# Reading a minibinder interface, one mutation at a time

The starting design was a 66-residue minibinder aimed at an IPT/TIG domain-containing protein from Pseudomonadota. Every structure and outcome described here was computed, and none was measured in a binding assay.

Target sequence, possibly a single domain of the protein: MKLSTVTIAVLASLVSGNLYADQYICKNISGTIQPSTADPDCNILKFKDRQFPDLTFLGPLPPGAPPVCFIGTLTATFGKNLKLTGTAFSGLFANGLGQLTGASAIKLSAGAVDLGRVFTKDLIFNPEGATTELLTVVGGSKTFKDGRGQFEITGNILYESAPFTGQLCIEDD

Starting binder: MEKKRKIYFSDGKVMILTKKELKKEVKYLKKKYKKTKDLYYKEVYEDLYINLIVFDAEGVNFTVDV

Co-folded model of the target and the binder:
């Protein structure tokens, strides 16, 4: 049994995502994130968004437990030559299988101008000591309201600075 | 006394615009893209839109890559 040609044409028409793609200005972004430090105030918990996960921790951490919230700084080039600086606030959840998931709120500035925050859901791949993080943009504030995008960090930012690359999309009114 | 920005195109063209004039230029070029589907207009207005977003920042290079 085969799908009819009419059925396929209708599905292709409904996936006119090219019209919705014109709603975003997407540029490459690349840069360096510095080693993360503990965030004892867990500032990521102070940000809200309809798509931003609620970072609820299961009970108090035992004494000496590793921190679950972090702060990092970064520099980036957005597009060809727009220099940005930023502060990433993050929270992580470890599962018992050595996998880390989490969320970040990344505040970005151009010089003294605060552009707003980018909110991400994070996957951290930790195979045999080679670390990669995949950050998926789920929203933002100000310039980055309803933003989209994805970043990849290559390296372990708990111990070293690491390069990142990706794409950041801002909504075009 | 409205602030103006020099915007440098990669082909050597320079525009000197207020924020209001830059908004108008972005809107104009976006309309031209929608009408013609010529990617030149899209690439230009996208860069100008980024310049508009950071218009008030000091020390930023205002550029368009053509």
């Amino acid at each position: 049994m085969k799908l009819s040609t009419v059925t396929i044409a209708v599905l292709a028409s409904l996936v006119s995502g090219n019209l919705y793609a014109d709603q975003y200005i997407c540029k490459n972004i690349s840069g360096t994130i510095q080693p993360s430090t503990a965030d004892p105030d867990c500032n990521i918990l102070k940000f809200k968004d309809r798509q931003f996960p609620d970072l609820t921790f299961l009970g108090p951490l035992p004494p000496g437990a590793p921190p679950v919230c972090f702060i990092g700084t970064l520099t980036a080039t957005f597009g060809k030559n727009l220099k940005l600086t930023g502060t990433a606030f993050s929270g992580l959840f470890a599962n018992g299988l050595g996998q880390l998931t989490g969320a970040s709120a990344i505040k970005l500035s151009a010089g003294a101008v605060d552009l707003g925050r980018v909110f991400t859901k994070d996957l951290i791949f930790n195979p045999e000591g080679a670390t990669t993080e995949l950050l998926t943009v789920v929203g933002g504030s100000k310039t980055f309201k309803d933003g989209r995008g994805q970043f990849e960090i290559t390296g372990n930012i708990l111990y070293e600075s690491a390069p990142f690359t990706g794409q950041l999309c801002i909504e075009d009114d | 006394m409205e602030k103006k920005r020099k915007i440098y195109f990669s082909d050597g063209k320079v525009m000197i615009l207020t924020k209001k004039e830059l908004k108008k230029e972005v809107k104009y070029l976006k309309k031209k893209y929608k009408k013609t589907k010529d990617l030149y207009y899209k690439e230009v207005y996208e860069d100008l839109y980024i310049n508009l977003i950071v218009f008030d920042a000091e020390g930023v290079n205002f550029t368009v890559d053509v």

The binder lay against the target mainly through its second helix and the loop after it. From that helix, E46 and D47 formed salt bridges with the target's K27. E46 and Y49 rested on the target's I25, and Y49 also reached I170. Farther along, I50 met the target's F78, I53 met T143, and V54 sat against L82, A110 and L115.

In the binder's loop, A57 touched the target's A110 and V113, V60 touched L82, T63 hydrogen-bonded to N81, and D65 paired with K80. From the first helix, K30 made a salt bridge with the target's D172. Each round mutated the running best and was compared with it.

## Round 1: I50F

I50F put an aromatic ring in the second helix, where isoleucine had packed against the target's F78. The mutation was predicted to weaken binding, and the variant had no reliable pose. Two phenylalanines can pack well together, but this site may have lacked room for a rigid ring. The starting design remained the running best.

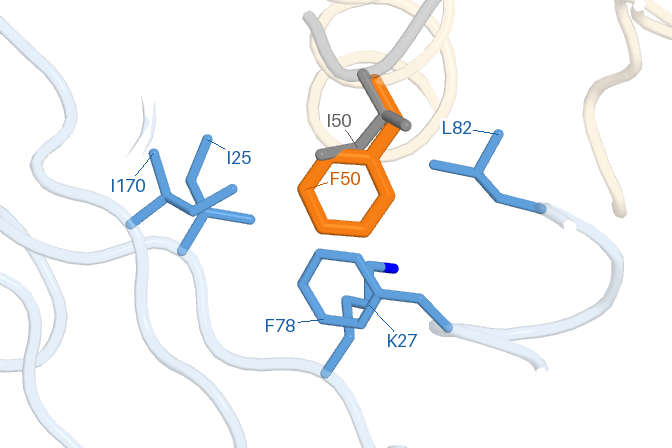
Binder mutation I50F near the target's I25, K27, F78, L82 and I170, with the old side chain gray, the new one orange and target residues blue. Dashes in these pictures mark polar contacts in a single prediction; some don't hold up in repeat predictions, and the text doesn't count them.

## Round 2: A57L

A57L enlarged a loop alanine whose methyl group lay against the target's A110 and V113. The variant was predicted to bind far worse and could not be placed with confidence. Leucine suits these nonpolar neighbours chemically, so its size was the likelier problem. Alanine stayed.

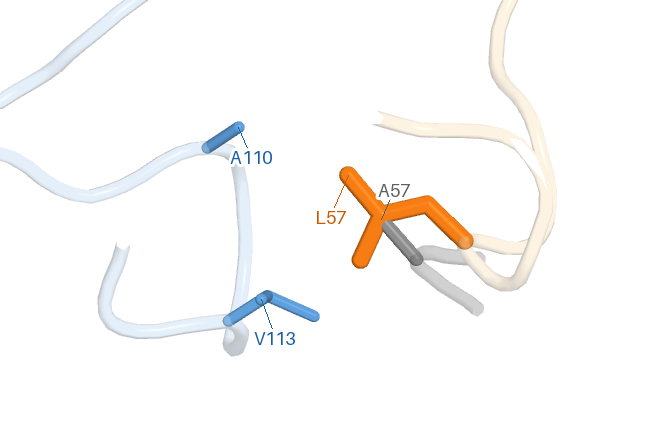
A57L beside the target's A110 and V113.

## Round 3: Y45N

The binder's Y45, in the second helix, only grazed the target's D172. Y45N exchanged it for a small amide and was predicted to weaken binding greatly, leaving no dependable pose. So light a contact does not explain the loss, though asparagine's poor fit to helices may have contributed. The mutation was dropped.

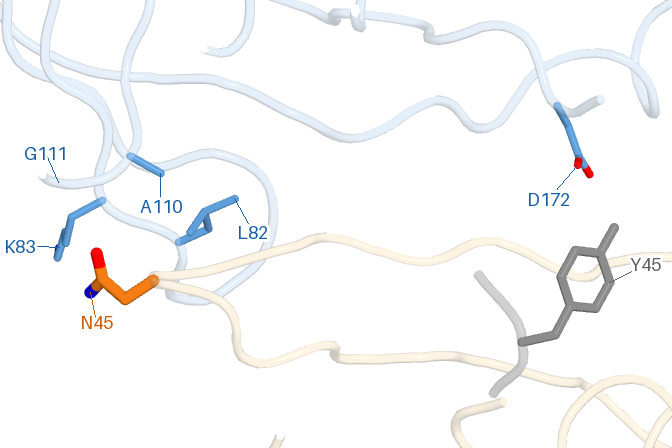
Y45N laid onto the earlier pose, with the target's L82, K83, A110, G111 and D172.

## Round 4: K30L + V60W + N61D

In the first helix, K30 had paired with the target's D172. In the loop, V60 had rested on the target's L82 and N61 had brushed N81. K30L + V60W + N61D was predicted to bind far worse, with no trustworthy placement. The lost salt bridge, the bulky tryptophan or the added negative charge could each have been responsible, and none was kept.

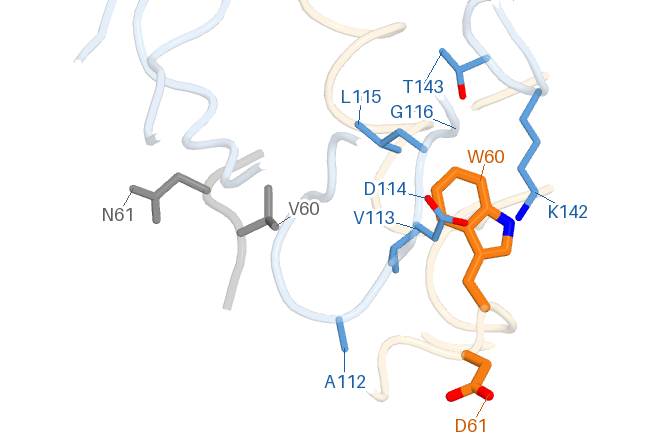
V60W and N61D laid onto the earlier pose, with the target's A112, V113, D114, L115, G116, K142 and T143.

## Round 5: D56Y

D56Y replaced a loop aspartate that made only glancing contact with the target's V113. Binding was predicted to weaken sharply, and no clear pose emerged. The contacts offer little explanation, although aspartate often helps shape the turn at the end of a helix. The running best was unchanged.

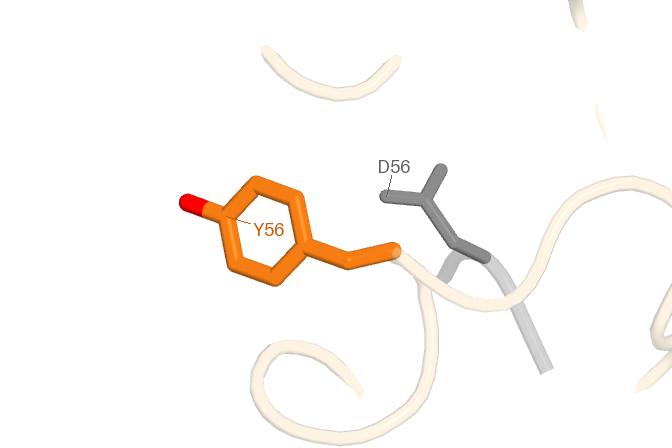
D56Y, with no target residue near enough to be drawn.

## Round 6: Y33Q + K37Q + D56W

Y33Q + K37Q + D56W changed a first-helix tyrosine that skimmed the target's D22, a loop lysine with no lasting target contact, and the aspartate near the target's V113. This variant was predicted to bind far worse, and its position was uncertain. The result agreed with round 5 in disfavoring an aromatic at binder position 56, but the glutamines could also have mattered. All three were discarded.

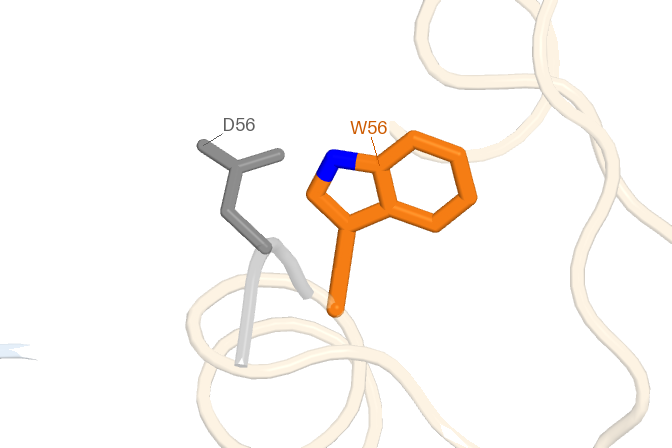
D56W laid onto the earlier pose, with no target residue within drawing range.

## Round 7: T63L

The binder's T63, in the loop near the C-terminus, had packed on the target's N81 and hydrogen-bonded to it. T63L was predicted to strengthen binding and became the running best.

L63 made a backbone hydrogen bond to N81, which needed no side-chain hydroxyl. The binder's F62 gained packing on the target's K27 and L82, and V60 reached A110, while Y49 lost the target's I170. Leucine probably helped by letting the loop settle differently, bringing its nonpolar neighbours against the target.

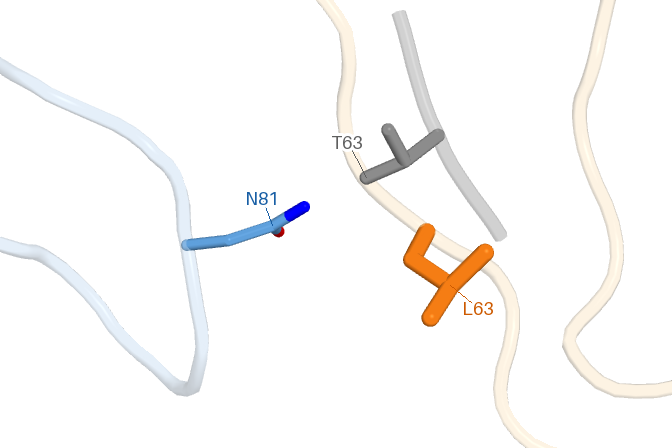
T63L next to the target's N81.

## Round 8: Y49K + A57E + V60I

In the running best, helical Y49 lay on the target's I25 and D172, while loop residues A57 and V60 touched the target's V113 and A110, respectively. Y49K + A57E + V60I was predicted to bind worse.

K49 kept the I25 contact and formed a salt bridge with the target's D172. E57 touched the target's A112 and V113, and I60 stayed on A110. Losing the aromatic ring or putting a charge against nonpolar surface may have outweighed the new ion pair, but the effects could not be separated. The set was not carried forward.

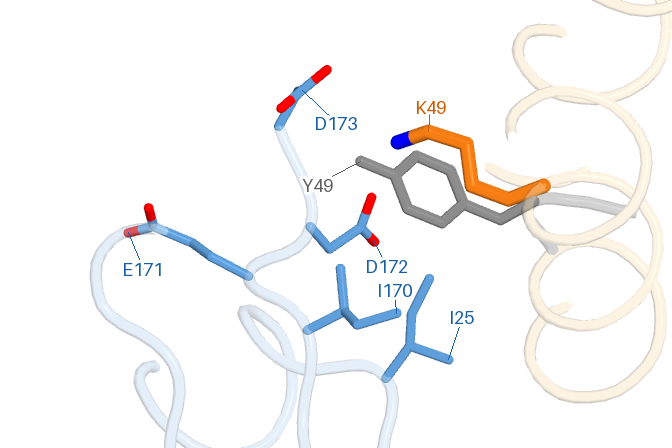
Y49K with the target's I25, I170, E171, D172 and D173.

## Round 9: Y45H

Y45H placed a smaller, polar ring in the second helix, where tyrosine had lightly touched the target's D22 and D172. The variant was predicted to bind better and took over as the running best.

H45 both packed on the target's D172 and hydrogen-bonded to it. One turn away, the binder's Y49 regained the target's I170 and formed hydrogen bonds to the backbone of E171 and D173. Histidine plausibly offered a donor at the right distance from the carboxylate. Polarity alone seemed insufficient, given the result with asparagine, although that had been tried before T63L.

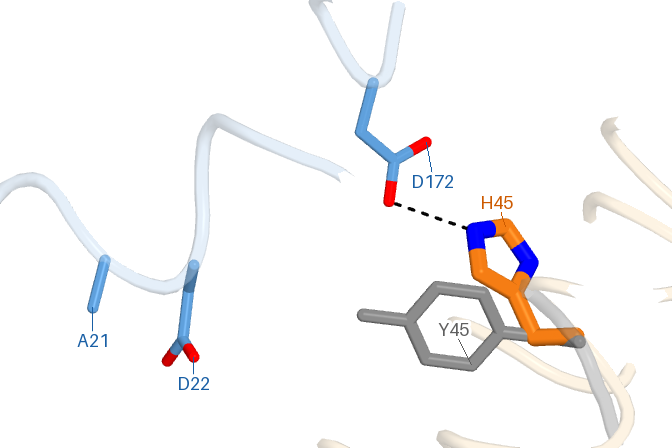
Y45H near the target's A21, D22 and D172.

## Round 10: A57L

A57L was tried on the design carrying Y45H + T63L, where the loop alanine touched the target's A110 and V113. It was again predicted to weaken binding greatly.

This time there was a pose to inspect: L57 kept V113 but lost A110. The binder's F62 picked up the target's F78 and G79, but V60 left A110, L63 left K80 and Y49 stopped packing on D172. The larger side chain probably pushed the loop out of place, so alanine was retained.

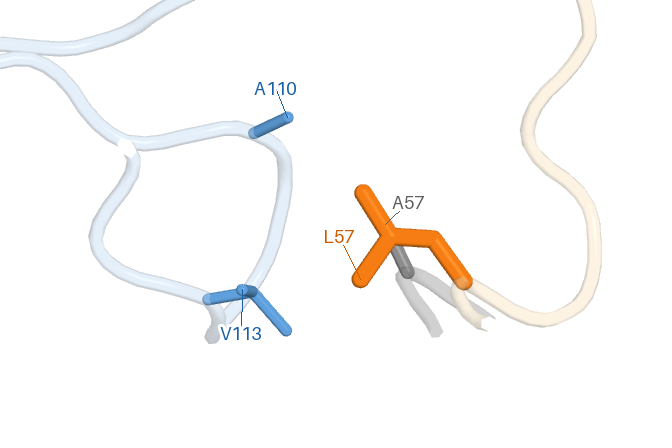
A57L in this design, with the target's A110 and V113.

## Round 11: K13L

K13L altered a lysine in the binder's second strand that had no persistent contact with the target. Predicted binding weakened, and the lysine stayed.

L13 made no lasting contact either, yet packing disappeared between the binder's I53, F62 and L63 and the target's I170, K27 and K80, respectively. Any effect was presumably indirect, and the contacts do not reveal how it arose.

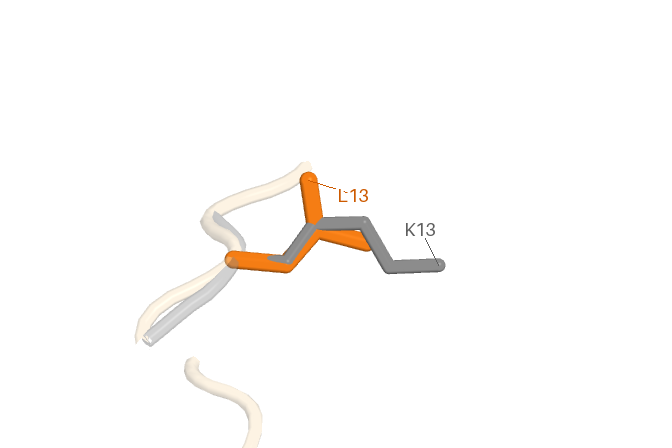
K13L with the old binder laid onto the new pose and no target residue close enough to show.

## Round 12: Y49W

By now Y49, in the second helix, packed on the target's I25, I170 and D172 and hydrogen-bonded to the backbone of E171 and D173. Y49W was predicted to bind worse.

The pose shifted, and W49 lay on the target's I25, F78 and I170 without those hydrogen bonds. Some packing appeared elsewhere, but the binder's D47 lost its salt bridge with the target's K27, and H45 no longer packed on D172. Tyrosine, which was kept, apparently suited a site needing both a ring and a well-placed hydroxyl.

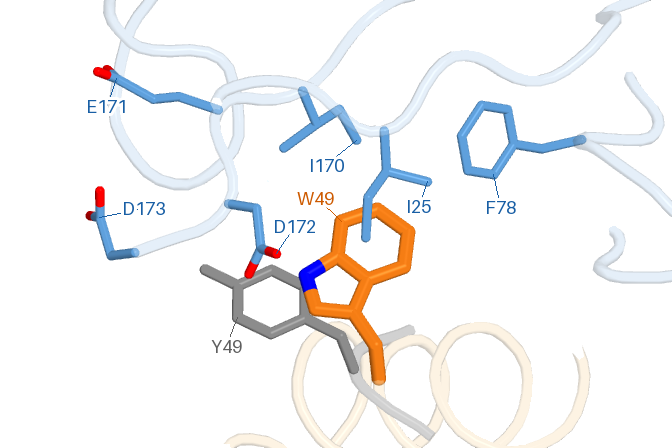
Y49W among the target's I25, F78, I170, E171, D172 and D173.

## Round 13: E46F + I53L + L63A

In the second helix, E46 had rested on the target's I25 and paired with K27, while I53 had touched T143 and I170. In the loop, L63 had packed on the target's K80 and made a backbone hydrogen bond to N81. For E46F + I53L + L63A, the prediction was far worse binding.

The binder moved. F46 spread over the target's I25, K27, F78 and I170 but could not form a salt bridge. L53 kept only T143, and A63 only the hydrogen bond. The binder's Y49 lost the target's I25 and I170, and K30 lost D172. The new ring may have displaced Y49, though no mutation could be singled out, and all were dropped.

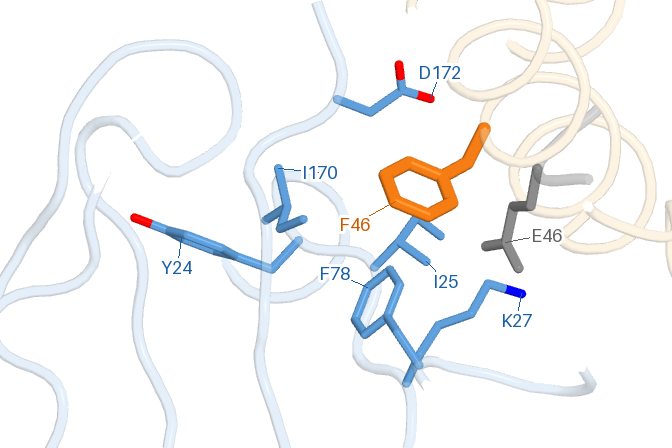
E46F with the target's Y24, I25, K27, F78, I170 and D172.

## Round 14: E46G + D47E + I53L

E46G + D47E + I53L changed three second-helix residues: the acidic pair that engaged the target's K27, with E46 also lying on I25, and the isoleucine against T143 and I170. Together they were predicted to weaken binding by a large margin.

G46 scarcely reached the target's I25, and L53 again lost I170. The binder's E47 and E43 both paired with the target's K27, but V60 and F62 lost packing. Glycine may have cost both surface contact and helix stability, though the other mutations could have contributed. The running best stood.

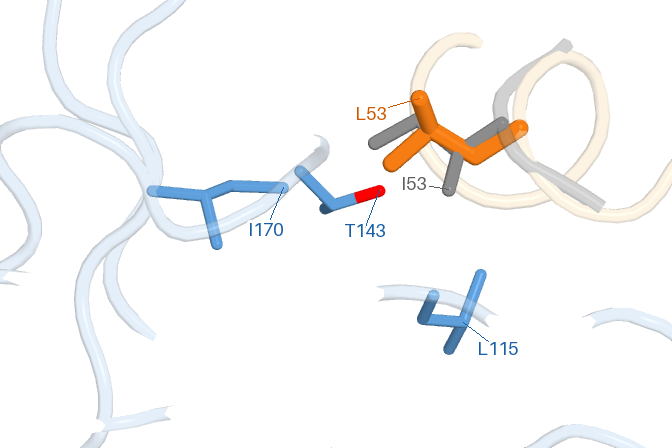
I53L near the target's L115, T143 and I170.

## Round 15: Y8N + L29Y + V44A

Y8N + L29Y + V44A changed the binder's first strand, first helix and second helix, at positions with no sustained target contact. The combination was predicted to bind better and became the running best.

The new residues also stayed off the target. The binder's I50, V54 and V60 gained packing on the target's K27, L115 and L82, respectively, while I53, V60 and F62 lost I170, A110 and K27. A small adjustment within the binder's fold could account for this, but the contacts do not explain the gain or say which mutation produced it.

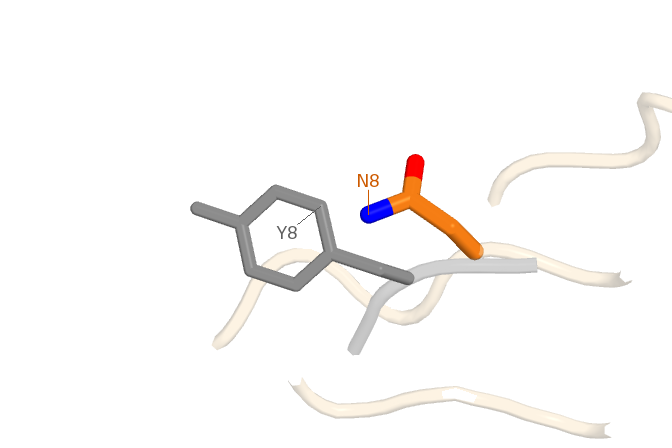
Y8N, with no target residue close enough to appear.

## Round 16: E46M

E46M replaced the helical glutamate that lay on the target's I25 and paired with K27. The variant was predicted to bind far worse and had no convincing pose, so it was set aside. Methionine has a similar length but no charge. Together with the phenylalanine and glycine variants, this suggested that the carboxylate at binder position 46 mattered.

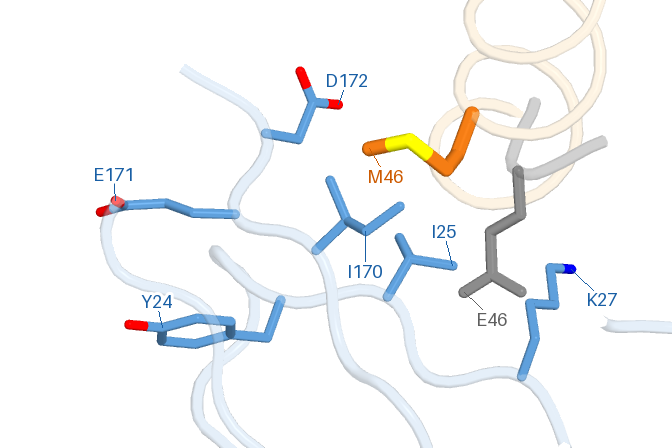
E46M with the target's Y24, I25, K27, I170, E171 and D172.

## What this target wants from a binder

The best design overall came from round 15 and carried Y8N + L29Y + V44A + Y45H + T63L. It was predicted to bind far better than the starting design, with a confidently modelled interface.

Final binder: MEKKRKINFSDGKVMILTKKELKKEVKYYKKKYKKTKDLYYKEAHEDLYINLIVFDAEGVNFLVDV

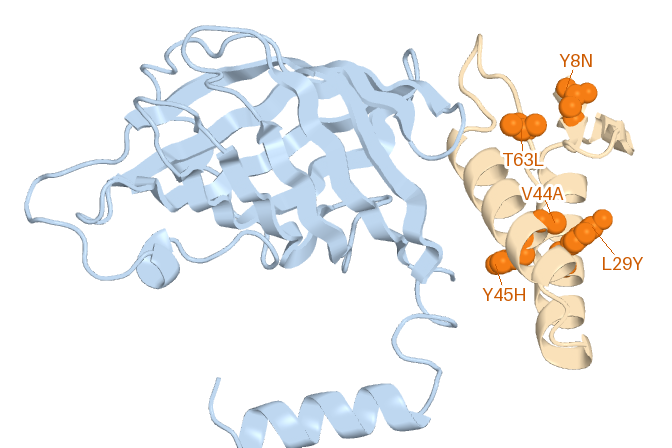
The final complex, with the target pale blue, the binder pale orange and the side chains that differ from the start as orange spheres.

The predictions favored a nonpolar patch bordered by specific polar partners. The target's K27 was met by acidic residues at binder positions 46 and 47, with the strongest evidence for E46. Near the target's C-terminus, the binder's K30 and H45 engaged D172, while Y49 combined packing on I25 and I170 with hydrogen bonds to the target backbone.

The packing surface favored modest aliphatic side chains: the binder's I50 on the target's F78 and K27, I53 on T143, V54 on L82, A110 and L115, and V60 on L82. Binder position 57 did best as alanine. Farther along the loop, leucine was preferred to threonine at 63, where it packed on the target's K80 and N81. Beside it, the binder's N61 made a backbone hydrogen bond to N81 and D65 paired with K80.

The predictions argued against removing the charge at binder position 46 and against extra bulk at 49, 50, 56 or 57. They also favored watching positions away from the target, since mutations there moved predicted binding in both directions.